# Editing a minibinder against a Mycobacterium fragae DUF732 protein

The target was the DUF732 domain-containing protein from Mycobacterium fragae.

Target sequence: MVAGIWLAPIAHADPQDQPFLSFLAEHNVGGDANTAIRAAHIACAQFTDGLPTSTVEAIVARQVPAVGGDRYWIMAGARQFYCPN

Starting minibinder: MSVASMSREELERRLREAARAVVEELMRTDPAYARKYSREEASRILEEAAEEIVRHEDDATLRRILRHLLSSRNPKADATVFLMEYQSVRNRAR

Co-folded model of the target and the binder:
């Protein structure tokens, strides 16, 4: 549950992470938000290095195994919100 | 057969077939995915993505996507491609 701590003046979106986390929630991706964000940045580093999607997927699966079957949505979100290209 | 010579109808059929094949292979080869999703859920997600892509993208885009899918031997990469293209379509619909 999002508590009332998201007050209107403070509730302006976290410009970096809120759109990504909302995207994950929309697609029923749960688990630890910090872990998902870390996995997204790992994916983006590899995409930016020009690695093919199959290689990026294997790296995320190995380096952040906790995201498990959610890694496909996390990679899609990473491309959308952190490394658009 | 070359993707460049495929008709729009052939591109659409091939993309829908690819989505179904990806689901079958992920359920068989990716235990973490199979624990997260039932076969019915996985089919709905990837087939819906394929349908939205087919419905909204021009021939050039379908050819680009299909070229990537035909060069791939990794269903995990293919699932990611479908989801990235689906998100692109949804963003334009806003």
């Amino acid at each position: 549950m999002v508590a009332g701590i998201w007050l209107a003046p403070i509730a302006h979106a976290d410009p970096q992470d809120q759109p990504f986390l909302s995207f994950l929630a929309e697609h029923n991706v749960g688990g630890d938000a910090n872990t998902a964000i870390r996995a997204a940045h790992i994916a983006c580093a590899q995409f930016t290095d020009g690695l093919p999607t199959s290689t990026v997927e294997a790296i995320v699966a190995r380096q952040v195994p906790a995201v498990g079957g959610d890694r496909y949505w996390i990679m899609a979100g990473a491309r959308q919100f952190y490394c658009p290209n | 057969m070359s993707v460049a010579s495929m008709s729009r109808e052939e591109l659409e059929r091939r993309l829908r077939e690819a989505a179904r094949a990806v689901v079958e292979e992920l359920m068989r080869t990716d235990p973490a995915y199979a624990r997260k999703y039932s076969r019915e859920e996985a089919s709905r997600i990837l087939e819906e993505a394929a349908e939205e892509i087919v419905r909204h993208e021009d021939d050039a885009t379908l050819r680009r996507i299909l070229r990537h899918l035909l060069s791939s031997r990794n269903p995990k990469a293919d699932a990611t491609v479908f989801l990235m293209e689906y998100q692109s379509v949804r963003n334009r619909a806003r």

All structures and binding effects here were computed, and it would take experiments to confirm them.

## Around the target's Y72 and W73

The first candidate combined I45P, L83K and R90E. In the starting design, binder I45 rested against target W73, L83 lay against target Y72 and W73, and R90 formed a salt bridge with target E26. Set against the parent (the best design so far), its predicted affinity came out far behind. No reliable pose emerged, so the reasons are inferences: proline disrupts helices, lysine brings charge to a hydrophobic contact, and glutamate would repel target E26.

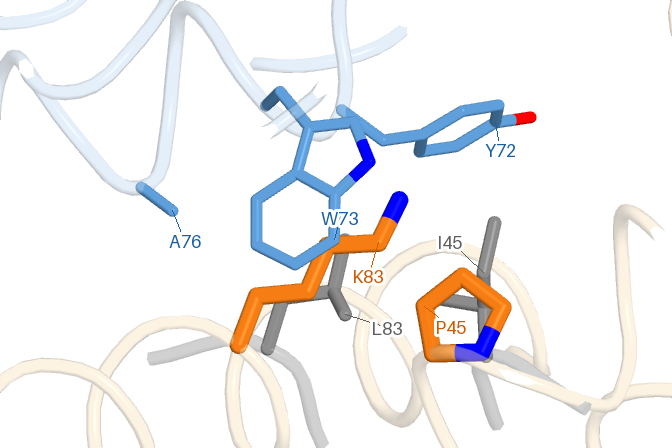
L83K and I45P near target Y72, W73 and A76, with old side chains gray, new ones orange and target residues blue. Each close-up shows one of several predicted models, with close polar atoms joined by dashes; a bond that most other predictions lack is treated as absent in the text.

Next came Y37L, A77F and Q87Y. Binder Y37 grazed target G69, D70 and W73, A77 sat against target T53 and S54, and Q87 met target F23 and Q80. The predicted consequence was greatly weakened binding. The complex could not be modelled with confidence, but a phenyl ring may have been too large for the space alanine occupied.

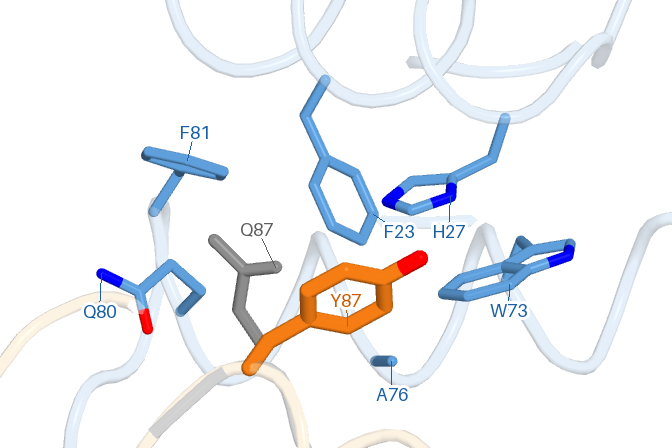
Q87Y, overlaid on the parent's pose, with target F23, H27, W73 and Q80.

The third candidate carried L26M, I45S and K76A. Binder L26 brushed target Y72, I45 touched target W73, and K76 lay along target E57 and Y72, close to the like-charged R71. These edits left the predicted hold on the target looser than the parent's, with no dependable pose. Serine and alanine probably gave up useful cover on the two aromatic rings.

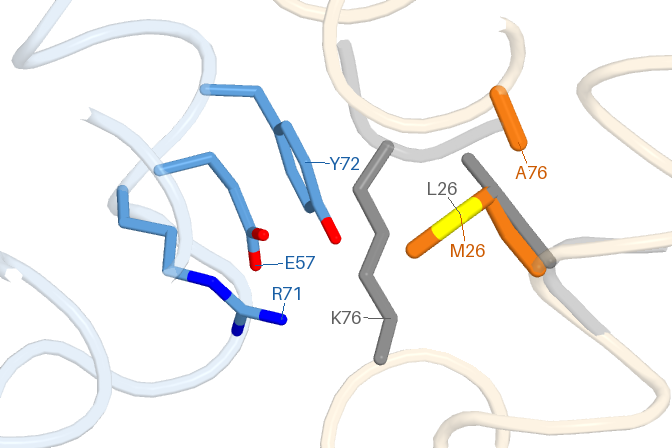
K76A and L26M, overlaid on the parent's pose, with target E57, R71 and Y72.

A77Q and L83W enlarged two residues of binder helix 5, the alanine beside target T53 and S54 and the leucine on target Y72 and W73. Relative to the parent, the pair made a much poorer predicted binder. Its placement was uncertain, and crowding at either site could explain why. Tryptophan is hydrophobic, but far bulkier than leucine.

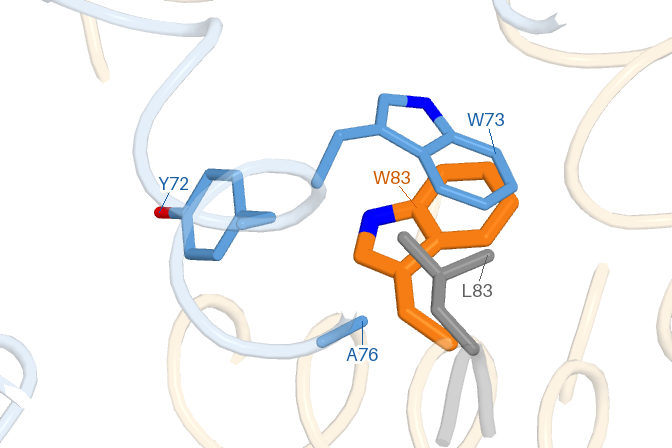
L83W beside target Y72, W73 and A76.

I45S and L83E replaced the binder's isoleucine on target W73 and its leucine on target Y72 and W73. Computed affinity fell far behind the parent's. No convincing complex formed, plausibly because a hydroxyl and a carboxylate are poor partners for aromatic faces. Lysine, tryptophan and glutamate at binder position 83 had now all failed, though always alongside other edits.

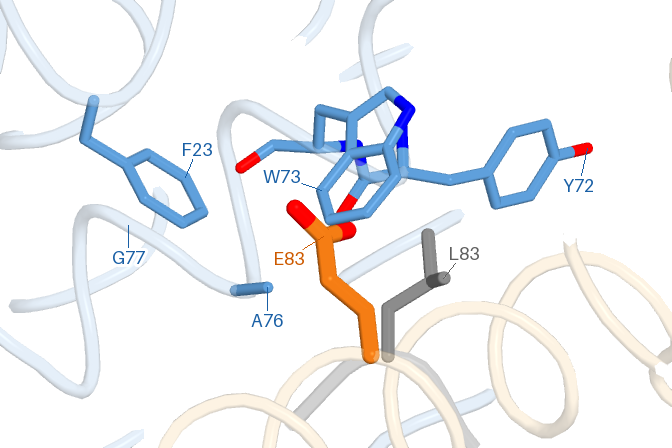
L83E, overlaid on the parent's pose, with target F23, Y72, W73 and A76.

## Charged contacts and their neighbours

The next candidate paired D30W with R90A. Binder D30 made a salt bridge with target R71 and a hydrogen bond to target Y72, despite lying near the target's acidic E57. Binder R90 paired with target E26. The result was sharply weakened binding in the prediction, with no trustworthy pose. Neither replacement can form a salt bridge, which may have been the cost.

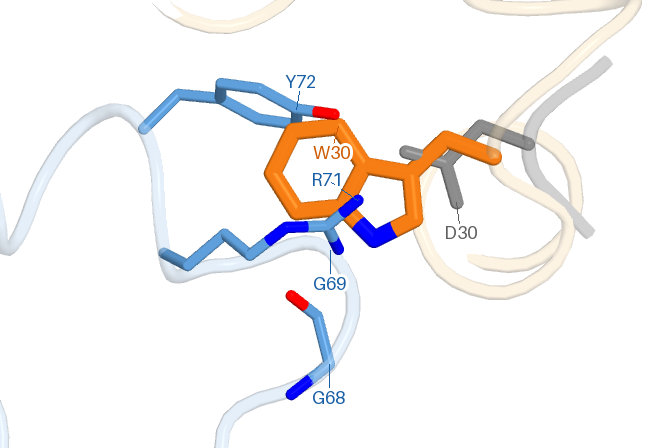
D30W, overlaid on the parent's pose, with target G68, G69, R71 and Y72.

K76R and T80D changed the binder lysine lying on target E57 and Y72 and the threonine nestled against target T53 and M75. They left the modelled grip much looser, and the binder found no settled position. Arginine kept a positive charge near target R71 while changing the side chain's shape. Aspartate seems the harsher change, since a charge against methionine would be hard to accommodate.

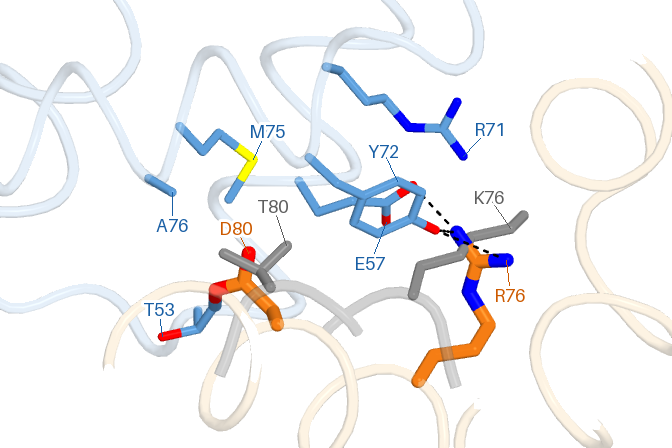
K76R and T80D with target T53, E57, R71, Y72 and M75.

Y33K and R90E altered the binder's ring contact with target Y72 and its salt bridge to target E26. Compared with the parent, this was predicted to be a far poorer binder. Without a credible pose, the lost aromatic contact and the reversed charge both remained suspects.

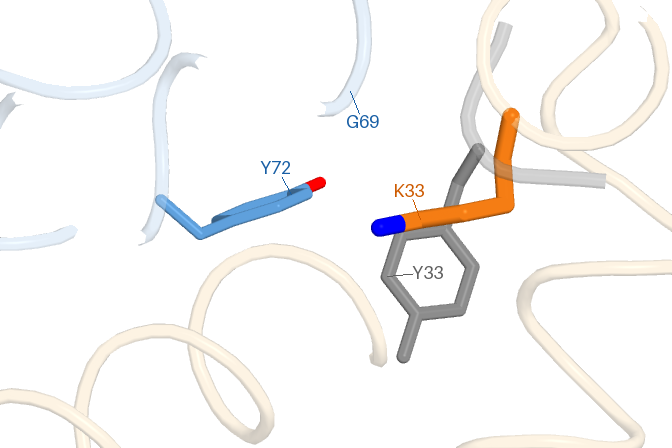
Y33K next to target G69 and Y72.

D30R and K76Y followed. Both original binder residues touched target Y72, with D30 also bridging to target R71 and K76 also resting on target E57. The variant's expected affinity trailed the parent's by a wide margin, and its pose was unresolved. Arginine at position 30 would turn attraction to target R71 into repulsion, while tyrosine would remove a positive charge from beside target E57.

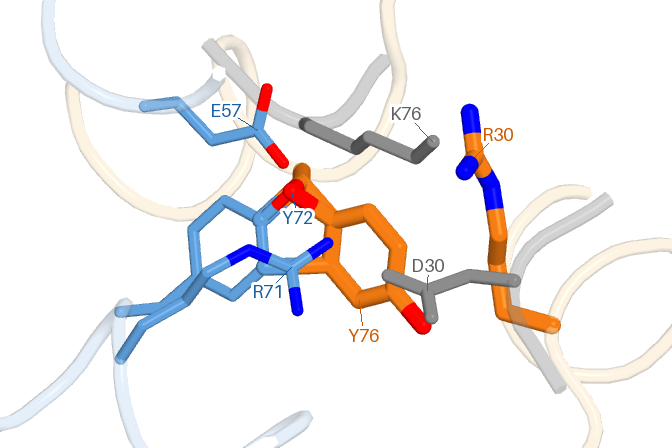
K76Y and D30R with target E57, R71 and Y72.

A32Y and K36L both fell in binder helix 2. A32 sat against target G68, while K36 formed a salt bridge with target D70 and a hydrogen bond to the backbone of target N28. The computed effect was a large loss of binding, with no clear docking arrangement. Leucine can make neither of lysine's polar bonds, and tyrosine may not have fitted so close to a glycine's backbone.

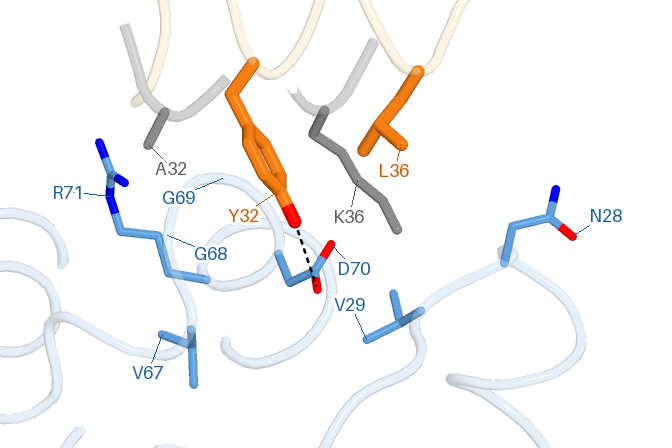
A32Y and K36L near target N28, G68, G69 and D70.

## The patch around the target's F23

Another candidate brought together D30L, A77H and Q87L. The original binder residues contacted target R71 and Y72, T53 and S54, and F23 and Q80, respectively. The edits left the predicted hold far looser, and no pose could be trusted. Like the earlier replacements at those positions, leucine at 30 removed the acid facing target R71, and histidine at 77 added bulk where there may have been little room.

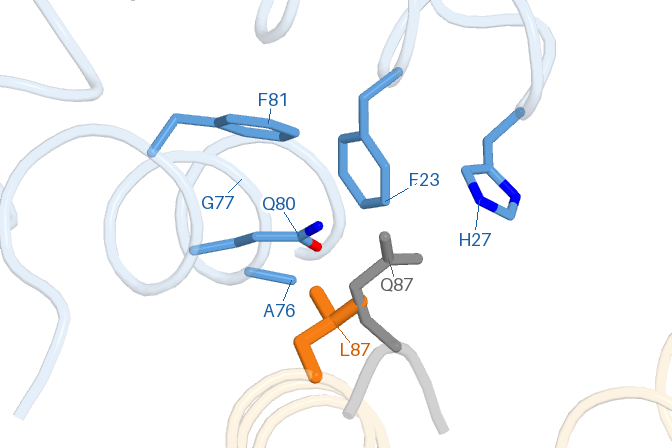
Q87L among target F23, H27, A76 and Q80.

M27R, E47Q and Q87R came next. Binder M27 and E47 had no steady contact with the target, while Q87 lay against target F23 and Q80. Relative to the parent, the three edits made a far better predicted binder, and this candidate became the new parent.

Binder R87 touched target F23 and W73, formed a salt bridge with target E26, and hydrogen-bonded to target H27 and Q80. Arginine seems well suited to this mixed patch, since its long stem can lie against rings while its charged tip reaches polar partners. The tyrosine and leucine tried earlier lacked that charge. Binder R27 and Q47 stayed clear of the target, making Q87R the likeliest source of the gain, although it was never tested alone.

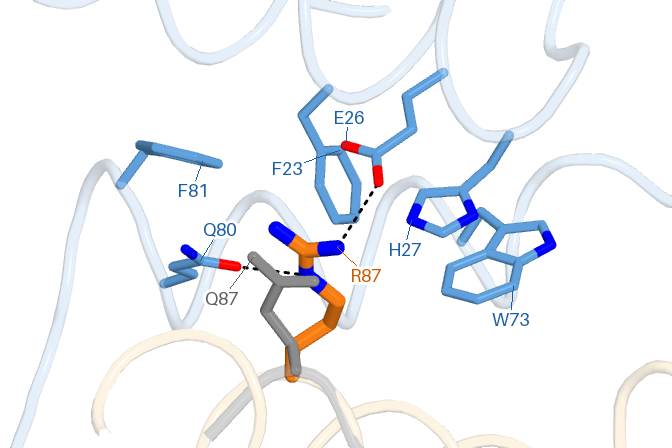
Q87R with target F23, E26, H27, W73 and Q80.

## Helix 5 and the scaffold behind the interface

On the new parent, L15I, A60E and S88D changed three binder residues that made no lasting contact with the target. Predicted affinity came out far below the parent's, with no reliable pose. The contacts did not explain this. The new acids might have disturbed the binder's fold, or D88 might have competed for the neighbouring R87.

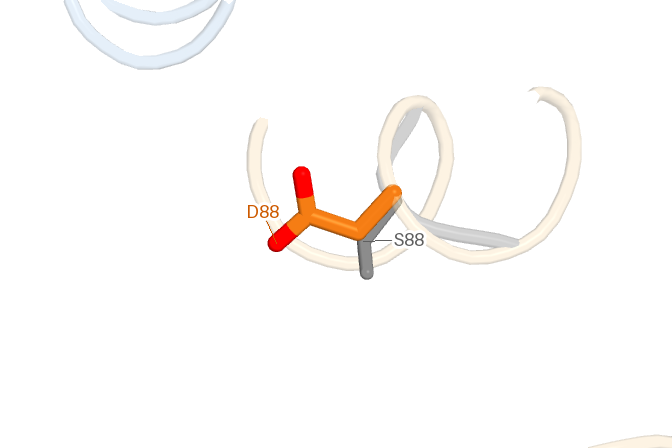
S88D, with no target residue close enough to be drawn.

D78P, T80A and S88D all lay in binder helix 5. Only T80 had steady target contacts, with T53 and M75. The predicted consequence was much weaker binding, and the pose was again uncertain. Proline may have distorted the helix that carried much of the interface, while alanine would fill less space than threonine.

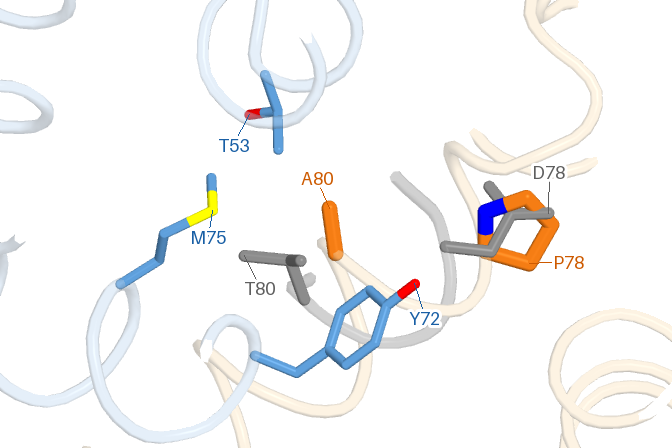
T80A and D78P, overlaid on the parent's pose, with target T53, Y72 and M75.

A18L and T80A paired an edit away from the interface, in binder helix 1, with the trimming of the threonine on target T53 and M75. They left the computed hold much looser than the parent's, without a convincing pose. Every candidate that replaced binder T80 had fared badly, suggesting a close fit there, but leucine at 18 could also have strained the fold.

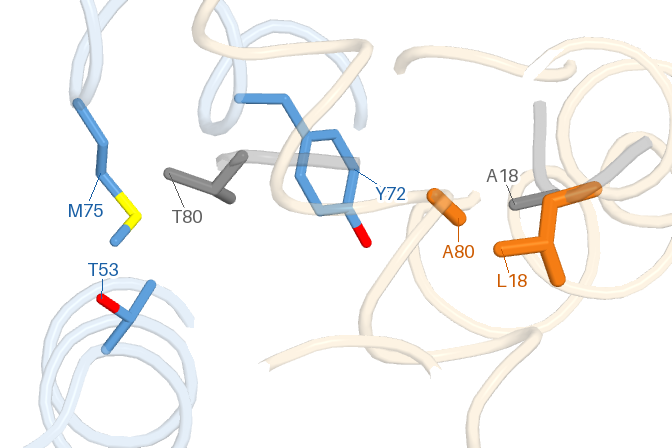
T80A and A18L, overlaid on the parent's pose, with target T53, Y72 and M75.

L15I and F82L changed hydrophobic residues in binder helices 1 and 5, neither in steady contact with the target. Relative to the parent, they made a better predicted binder, and both were kept. The new side chains also stayed off the target, so direct contacts did not account for the gain. Adjusted packing within the binder is one possibility. L15I had also appeared in a losing candidate, and its own contribution remained unknown.

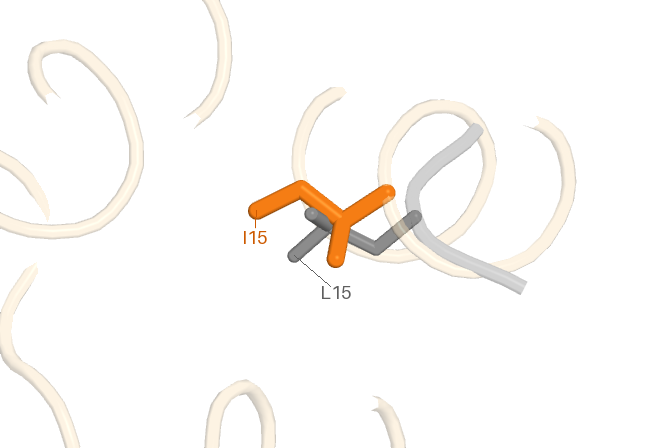
L15I, with no target residue close enough to be drawn.

## The whole interface

That last candidate was the best overall, carrying L15I, M27R, E47Q, F82L and Q87R. It was predicted to bind far better than the starting design, with a confidently modelled interface.

Final sequence: MSVASMSREELERRIREAARAVVEELRRTDPAYARKYSREEASRILQEAAEEIVRHEDDATLRRILRHLLSSRNPKADATVLLMEYRSVRNRAR

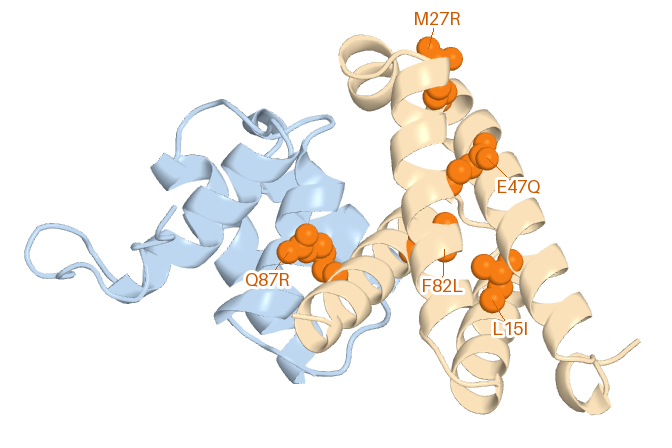
The final complex, with the target pale blue, the binder pale orange and side chains that differ from the start as orange spheres.

Because edits always came in groups, the lessons for single positions are inferences. The predictions favor hydrophobic cover for target Y72 and W73, supplied by binder L26, Y33, I45, L83 and Y86 and the stem of K76. Binder M84 extends that surface to target F47, A76 and R79. Small side chains appear to suit binder position 32, against target G68, and position 77, against target T53 and S54, while threonine fits at 80.

Around this center, the predictions favor matched charges: binder D30 for target R71, K36 for target D70, and R87 for target E26, with that arginine also reaching target F23, H27, W73 and Q80. Binder R90 no longer showed its original salt bridge in the final model.

The changes to avoid, on these predictions, are charge or extra bulk at binder position 83, larger residues at 32 and 77, polar replacements for I45, loss of the matched charges, and prolines within the contacting helices.